Sequence variants of an antibody Fv against a bacterial cupin domain protein

The target is an (S)-ureidoglycine aminohydrolase cupin domain-containing protein from Actinomycetota, and the sequence used may be a single domain of it. The site consists mostly of beta strands bearing aromatic and charged side chains, together with acidic loop residues.

Target sequence: MAVHGVEIWVDGANSAGIWQVSPGPSYFRQDENEVIYVLSGRMTVTPDGGEPLDVGAGDIAVFPLGWAGSWVIHETLRKVYITFG

Starting antibody Fv, heavy and light variable domains: VH: QVQLVESGGGVVRPGRSLRLSCAASGFIFSLTYMNWVRQAPGKGLEWVAYISDDGSEKYYRDSVKGRFTISRDDSKNTLYLQMNSLRTEDTAVYYCARSTPIYSKQQLGPDALDVWGLGTTVTVSS VL: DIVMTQSPLSLSVTPGEPASISCRSSQSLVNSNGYTLLDWYLQKPGHSPQLLIYLVSKRLSGVPDRFSGSGSGTEYTLKISRVEAEDVGVYYCMQGLQHPYTFGQGTKLEIK

All structures and changes in binding described here come from computation, not measurement. Binder residues carry the prefix H: or L: for the heavy or light chain, and target residues have no prefix. Numbering is sequential along each chain and follows no antibody scheme.

In the starting model, CDR-H3 runs along target residues Tyr27 to Glu32, pairing its backbone with those of Arg29 and Asp31. CDR-H1 lies against Pro25, Tyr27 and Thr46, while the light chain meets Arg29 and Asp31. Each mutant is compared with the parent sequence, meaning the best design up to that point.

Introducing H:Q106G is predicted to lower binding sharply. In the parent, H:Gln106 of CDR-H3 rests against Trp19 and Tyr81 and hydrogen bonds to Glu34 and Lys79. An amide can both donate and accept hydrogen bonds, which suits neighbors of opposite charge. Removing it probably explains the loss, although the mutant cannot be placed reliably on the target.

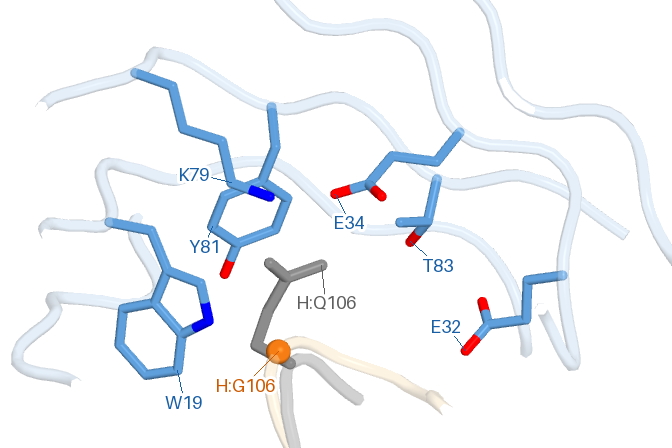
H:Q106G with target Trp19, Glu34, Lys79 and Tyr81, showing the old side chain in gray, the new residue in orange and the target residues in blue. Throughout, dashed lines are the polar contacts of just the one model drawn; only those that persist from model to model count as bonds in the text.

As for H:Q106H, the binder ends up with far worse predicted binding. Histidine is also polar, but its rigid ring may be unable to reach Glu34 and Lys79 as glutamine does. The modelled complex is again too uncertain to assign new contacts.

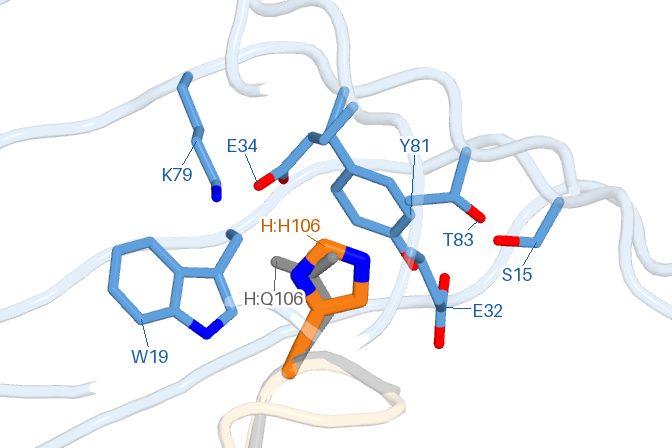
H:Q106H with target Trp19, Glu34, Lys79 and Tyr81.

Here H:P101W, also in CDR-H3, lowers predicted binding. Tryptophan keeps the backbone hydrogen bond to Arg29 and adds packing against Phe28, while H:Ser104 gains a hydrogen bond to Asp31. These gains do not explain the decline. Proline may help by holding the loop in a shape ready to pair with the target strand.

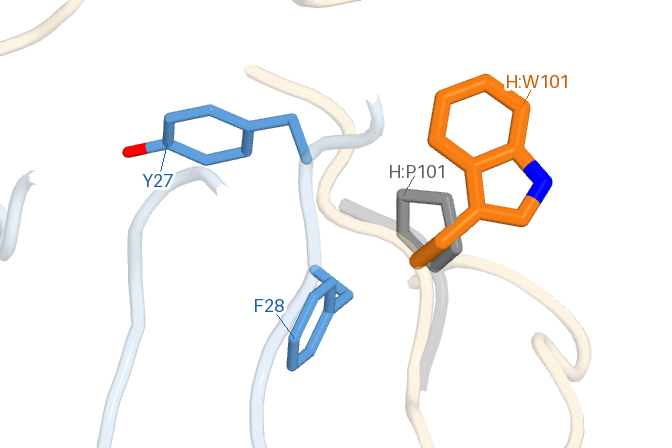
H:P101W with target Tyr27 and Phe28.

If H:T100V is introduced, binding is expected to improve. Threonine at this CDR-H3 position contacts Tyr27, Phe28 and Arg29, whereas valine keeps only the aromatic partners. Nearby, Tyr27 gains packing from H:Ile28 and loses it from H:Arg98. Valine has nearly the shape of threonine with a methyl in place of the hydroxyl, so it plausibly suits the aromatic surface better. This mutant becomes the parent sequence.

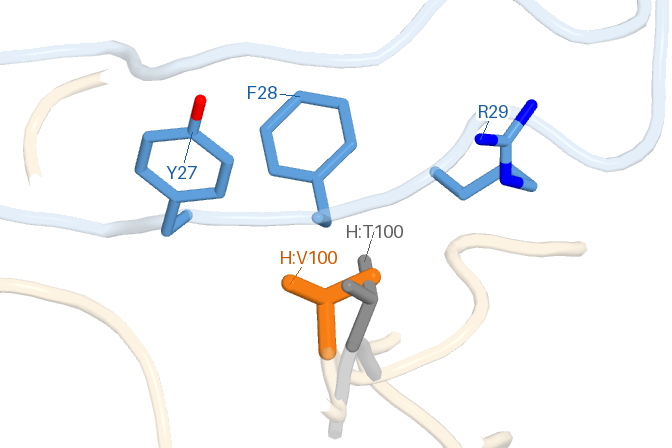
H:T100V with target Tyr27, Phe28 and Arg29.

Judged against the new parent, the H:K105G mutant's predicted hold on the target is much looser. H:Lys105 in CDR-H3 makes a backbone hydrogen bond to Glu32, and glycine keeps no lasting contact. Since glycine could in principle form the same bond, the likely cause is added flexibility that unsettles this part of the loop.

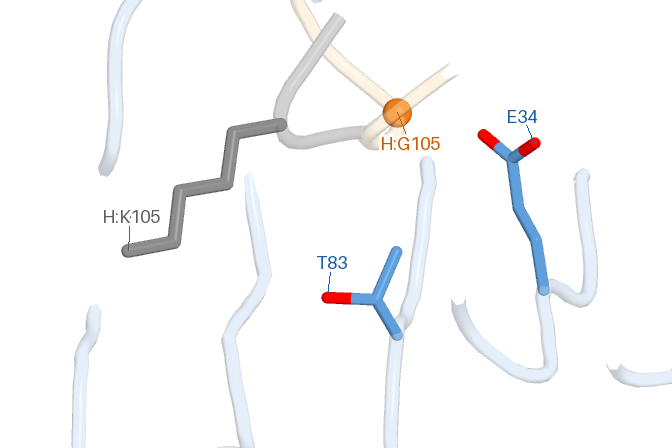
H:K105G with target Glu34 and Thr83, with the old binder overlaid on the new pose.

The L:Y54N mutant is predicted to engage the target about as strongly as the parent does. The framework residue L:Tyr54 lies against Asp31 and hydrogen bonds to it. The shorter asparagine makes no persistent contact, and L:Leu60 also loses its packing against Arg29. These interactions appear to contribute little, perhaps because CDR-H3 and L:Lys58 still hold Asp31. The mutation is not retained.

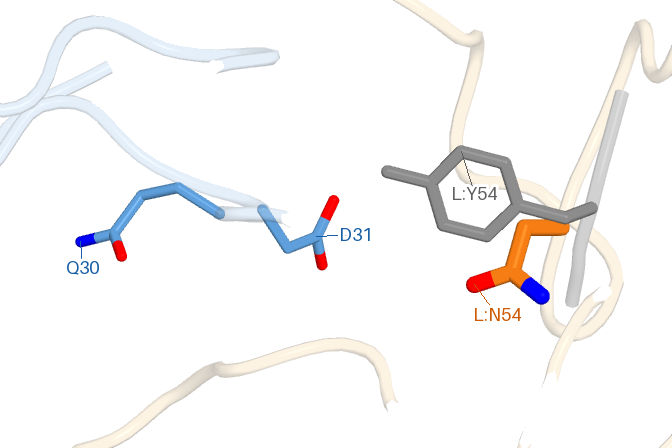
L:Y54N with target Gln30 and Asp31.

Introducing H:Y33D is predicted to raise binding. Neither tyrosine nor aspartate at this CDR-H1 position contacts the target consistently, and H:Val100 loses its packing against Phe28, so the contacts do not account for the gain. An indirect effect on loop shape or local charge is possible. The parent sequence now carries H:T100V + H:Y33D.

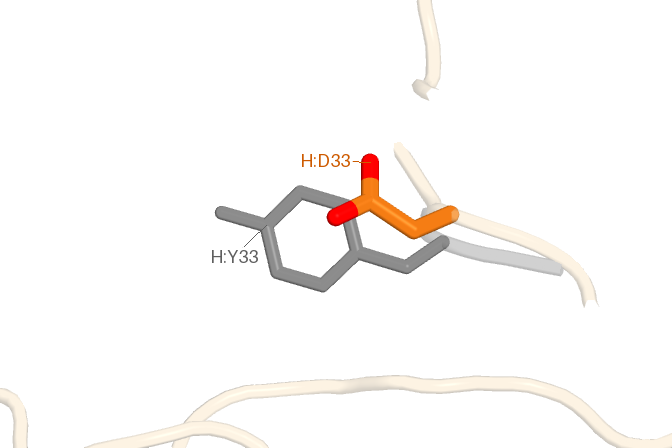
H:Y33D, with no target residue near enough to be drawn.

As for H:K105R, the binder is expected to bind about as well as before. Arginine preserves the backbone hydrogen bond to Glu32 and adds a salt bridge to Glu7, with no evident benefit. Taken with the glycine result, this suggests that the position mainly supports the local backbone, which either long basic residue can do. Lysine stays.

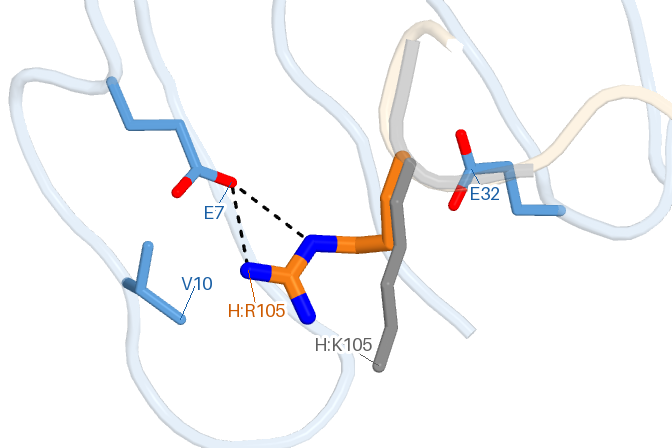
H:K105R with target Glu7, Val10 and Glu32.

Here H:F27N lowers computed binding. H:Phe27 in CDR-H1 only grazes target Tyr27 and Asp48, and asparagine makes similarly marginal contact with Thr46 and Gly50. Such light contacts explain little. An aromatic residue here commonly supports the fold of CDR-H1, and a small polar replacement may weaken that support.

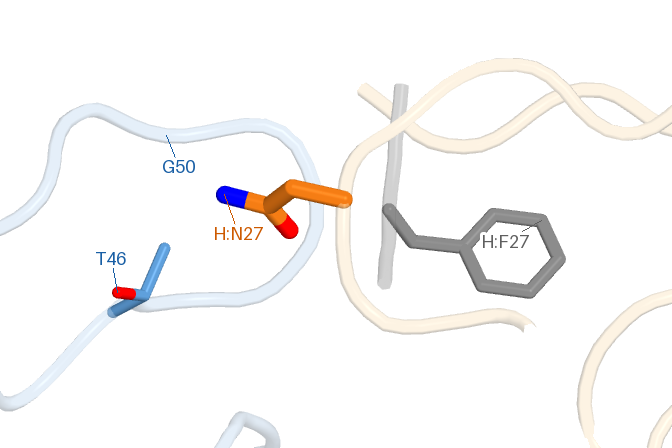
H:F27N with target Thr46 and Gly50, with the old binder overlaid on the new pose.

If H:A112I is introduced, binding is predicted to improve. H:Ala112 in CDR-H3 has no stable contact with the target, and isoleucine just reaches Arg29. That touch alone is a thin explanation, and the larger branched side chain may also brace the base of the loop. The mutation is kept, giving a parent sequence with H:T100V + H:Y33D + H:A112I.

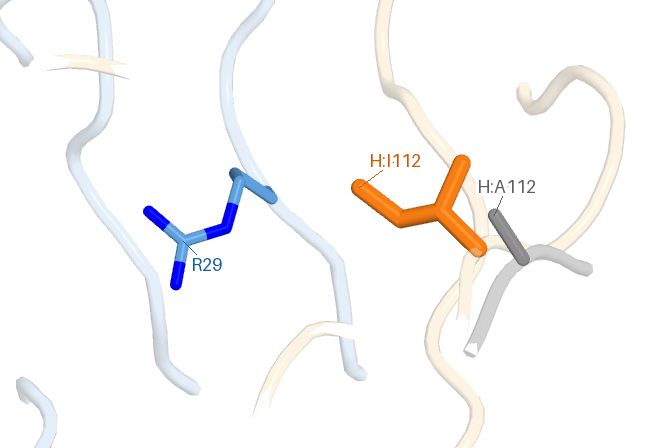
H:A112I with target Arg29.

Judged against this parent, the H:I28T mutant's modelled hold is neither firmer nor looser. H:Ile28 in CDR-H1 sits against Tyr27 and Thr46, while threonine keeps only Tyr27. The contact with Thr46 therefore seems dispensable. The parent is unchanged.

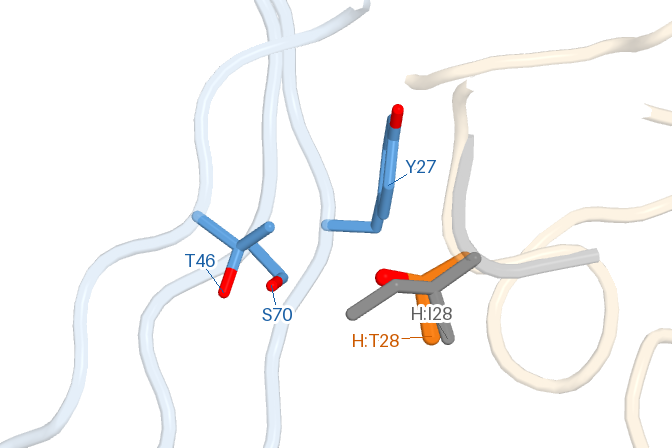
H:I28T with target Tyr27, Thr46 and Ser70.

The H:I28S mutant is computed to engage the target about as strongly as the parent does. Serine likewise keeps Tyr27 and gives up Thr46. Elsewhere, H:Arg98 regains packing against Tyr27 and H:Val100 against Phe28 and Arg29, while H:Gln1 loses contact with Gly49. With both small polar residues tolerated, hydrophobic bulk appears unnecessary here, though neither mutation is carried forward.

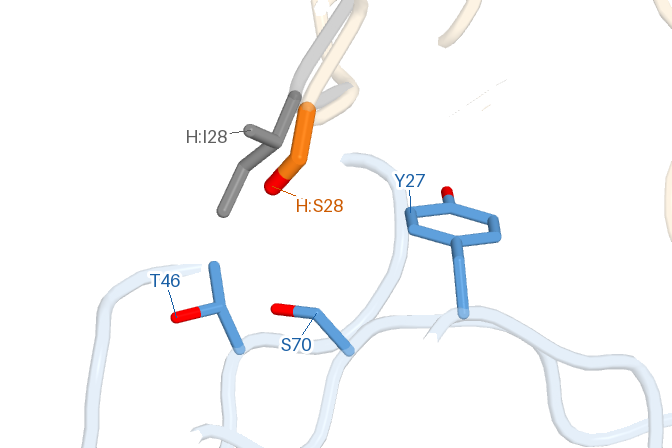
H:I28S with target Tyr27, Thr46 and Ser70.

Introducing H:Q106G into the current parent is predicted to lower binding. Glycine makes a backbone hydrogen bond to Trp19 but forfeits the glutamine's aromatic packing and its bonds to Glu34 and Lys79. H:Ser104 trades packing against Asp31 for a hydrogen bond to Glu32, and H:Gln1 leaves Gly49. The penalty is less severe than in the starting sequence, possibly because the retained mutations help keep the rest of the interface in place.

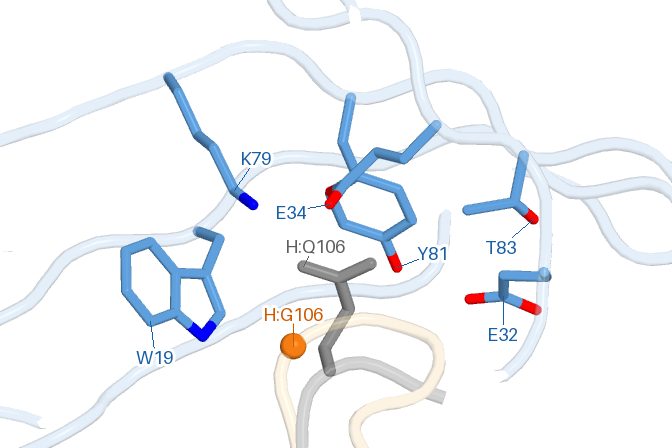
H:Q106G with target Trp19, Glu32, Glu34, Lys79 and Tyr81.

As for H:R98G, predicted binding ends up far worse. H:Arg98, at the start of CDR-H3, forms a salt bridge with Asp48 and a hydrogen bond to Tyr27, whereas glycine holds no contact. H:Thr32 also loses Tyr27, H:Ile28 loses Thr46 and H:Gln1 loses Gly49. New packing of H:Leu31 against Ser26 and H:Val100 against Phe28 does not compensate. The arginine seems to anchor this side of the interface, outweighing any repulsion from nearby Arg29.

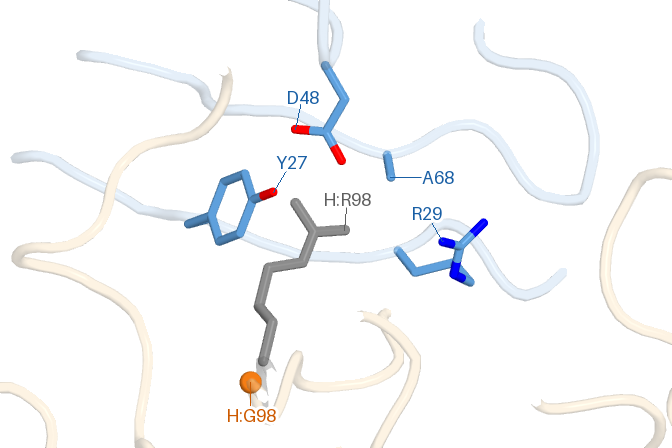
H:R98G with target Tyr27, Arg29, Asp48 and Ala68.

Here H:V100Q greatly lowers predicted binding. Valine in this parent rests only against Tyr27, while glutamine also reaches Phe28 and Arg29 and hydrogen bonds to the Phe28 backbone. H:Phe27 and H:Arg98 gain packing against Tyr27, but H:Ile28 loses Thr46 and H:Ser104 loses Asp31. Since valine also outperforms threonine, the position probably prefers a compact nonpolar side chain. Burying a longer polar one may cost more than its added contacts return.

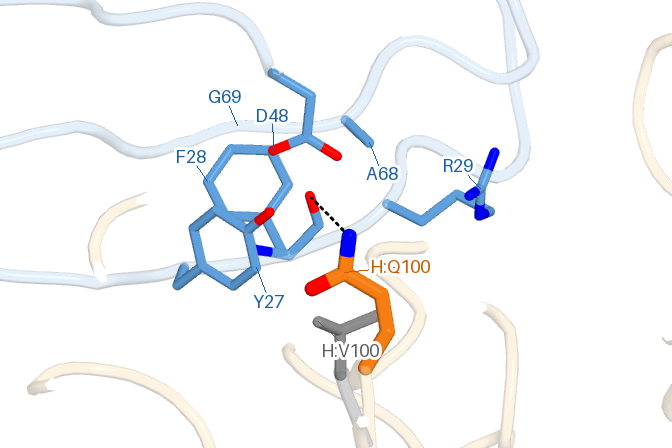
H:V100Q with target Tyr27, Phe28, Arg29 and Asp48.

The best design in the series carries H:Y33D + H:T100V + H:A112I. It is predicted to bind far better than the starting sequence, and its interface is modelled with confidence.

Final sequence: VH: QVQLVESGGGVVRPGRSLRLSCAASGFIFSLTDMNWVRQAPGKGLEWVAYISDDGSEKYYRDSVKGRFTISRDDSKNTLYLQMNSLRTEDTAVYYCARSVPIYSKQQLGPDILDVWGLGTTVTVSS VL: DIVMTQSPLSLSVTPGEPASISCRSSQSLVNSNGYTLLDWYLQKPGHSPQLLIYLVSKRLSGVPDRFSGSGSGTEYTLKISRVEAEDVGVYYCMQGLQHPYTFGQGTKLEIK

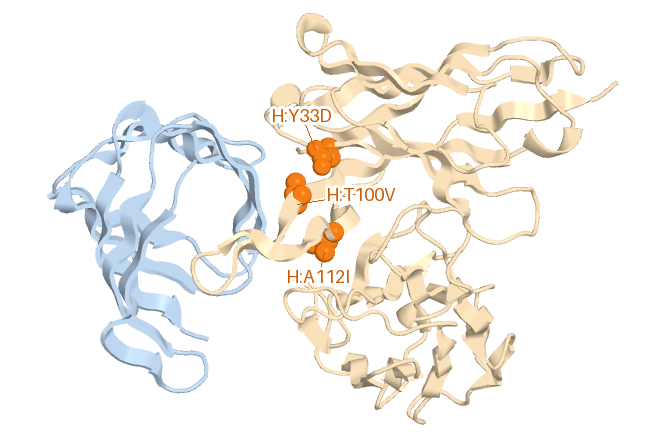
The whole final complex, with the target in pale blue, the binder in pale orange and the side chains that differ from the start as orange spheres.

Against this target, the predictions favor a CDR-H3 that pairs its backbone with Arg29 and Asp31 and has a polar anchor on either side. H:Arg98 supplies a positive charge for Asp48 and a hydrogen bond for Tyr27, and H:Gln106 places an amide among Trp19, Tyr81, Glu34 and Lys79. Between them, the preferred residues are a compact, nonpolar valine at H:100 facing Tyr27, proline at H:101, and lysine or arginine at H:105. Where direct contact is slight or absent, the models favor aspartate over tyrosine at H:33, isoleucine over alanine at H:112 and phenylalanine over asparagine at H:27, for reasons that remain uncertain. H:28 and L:54 tolerate the smaller polar residues tried.

The predictions argue against glycine at H:98, H:105 or H:106, histidine at H:106, tryptophan at H:101 and glutamine at H:100. Added contacts alone are a poor guide at this site, where the models appear to reward side chains that match the local chemistry and preserve the shape of the loop.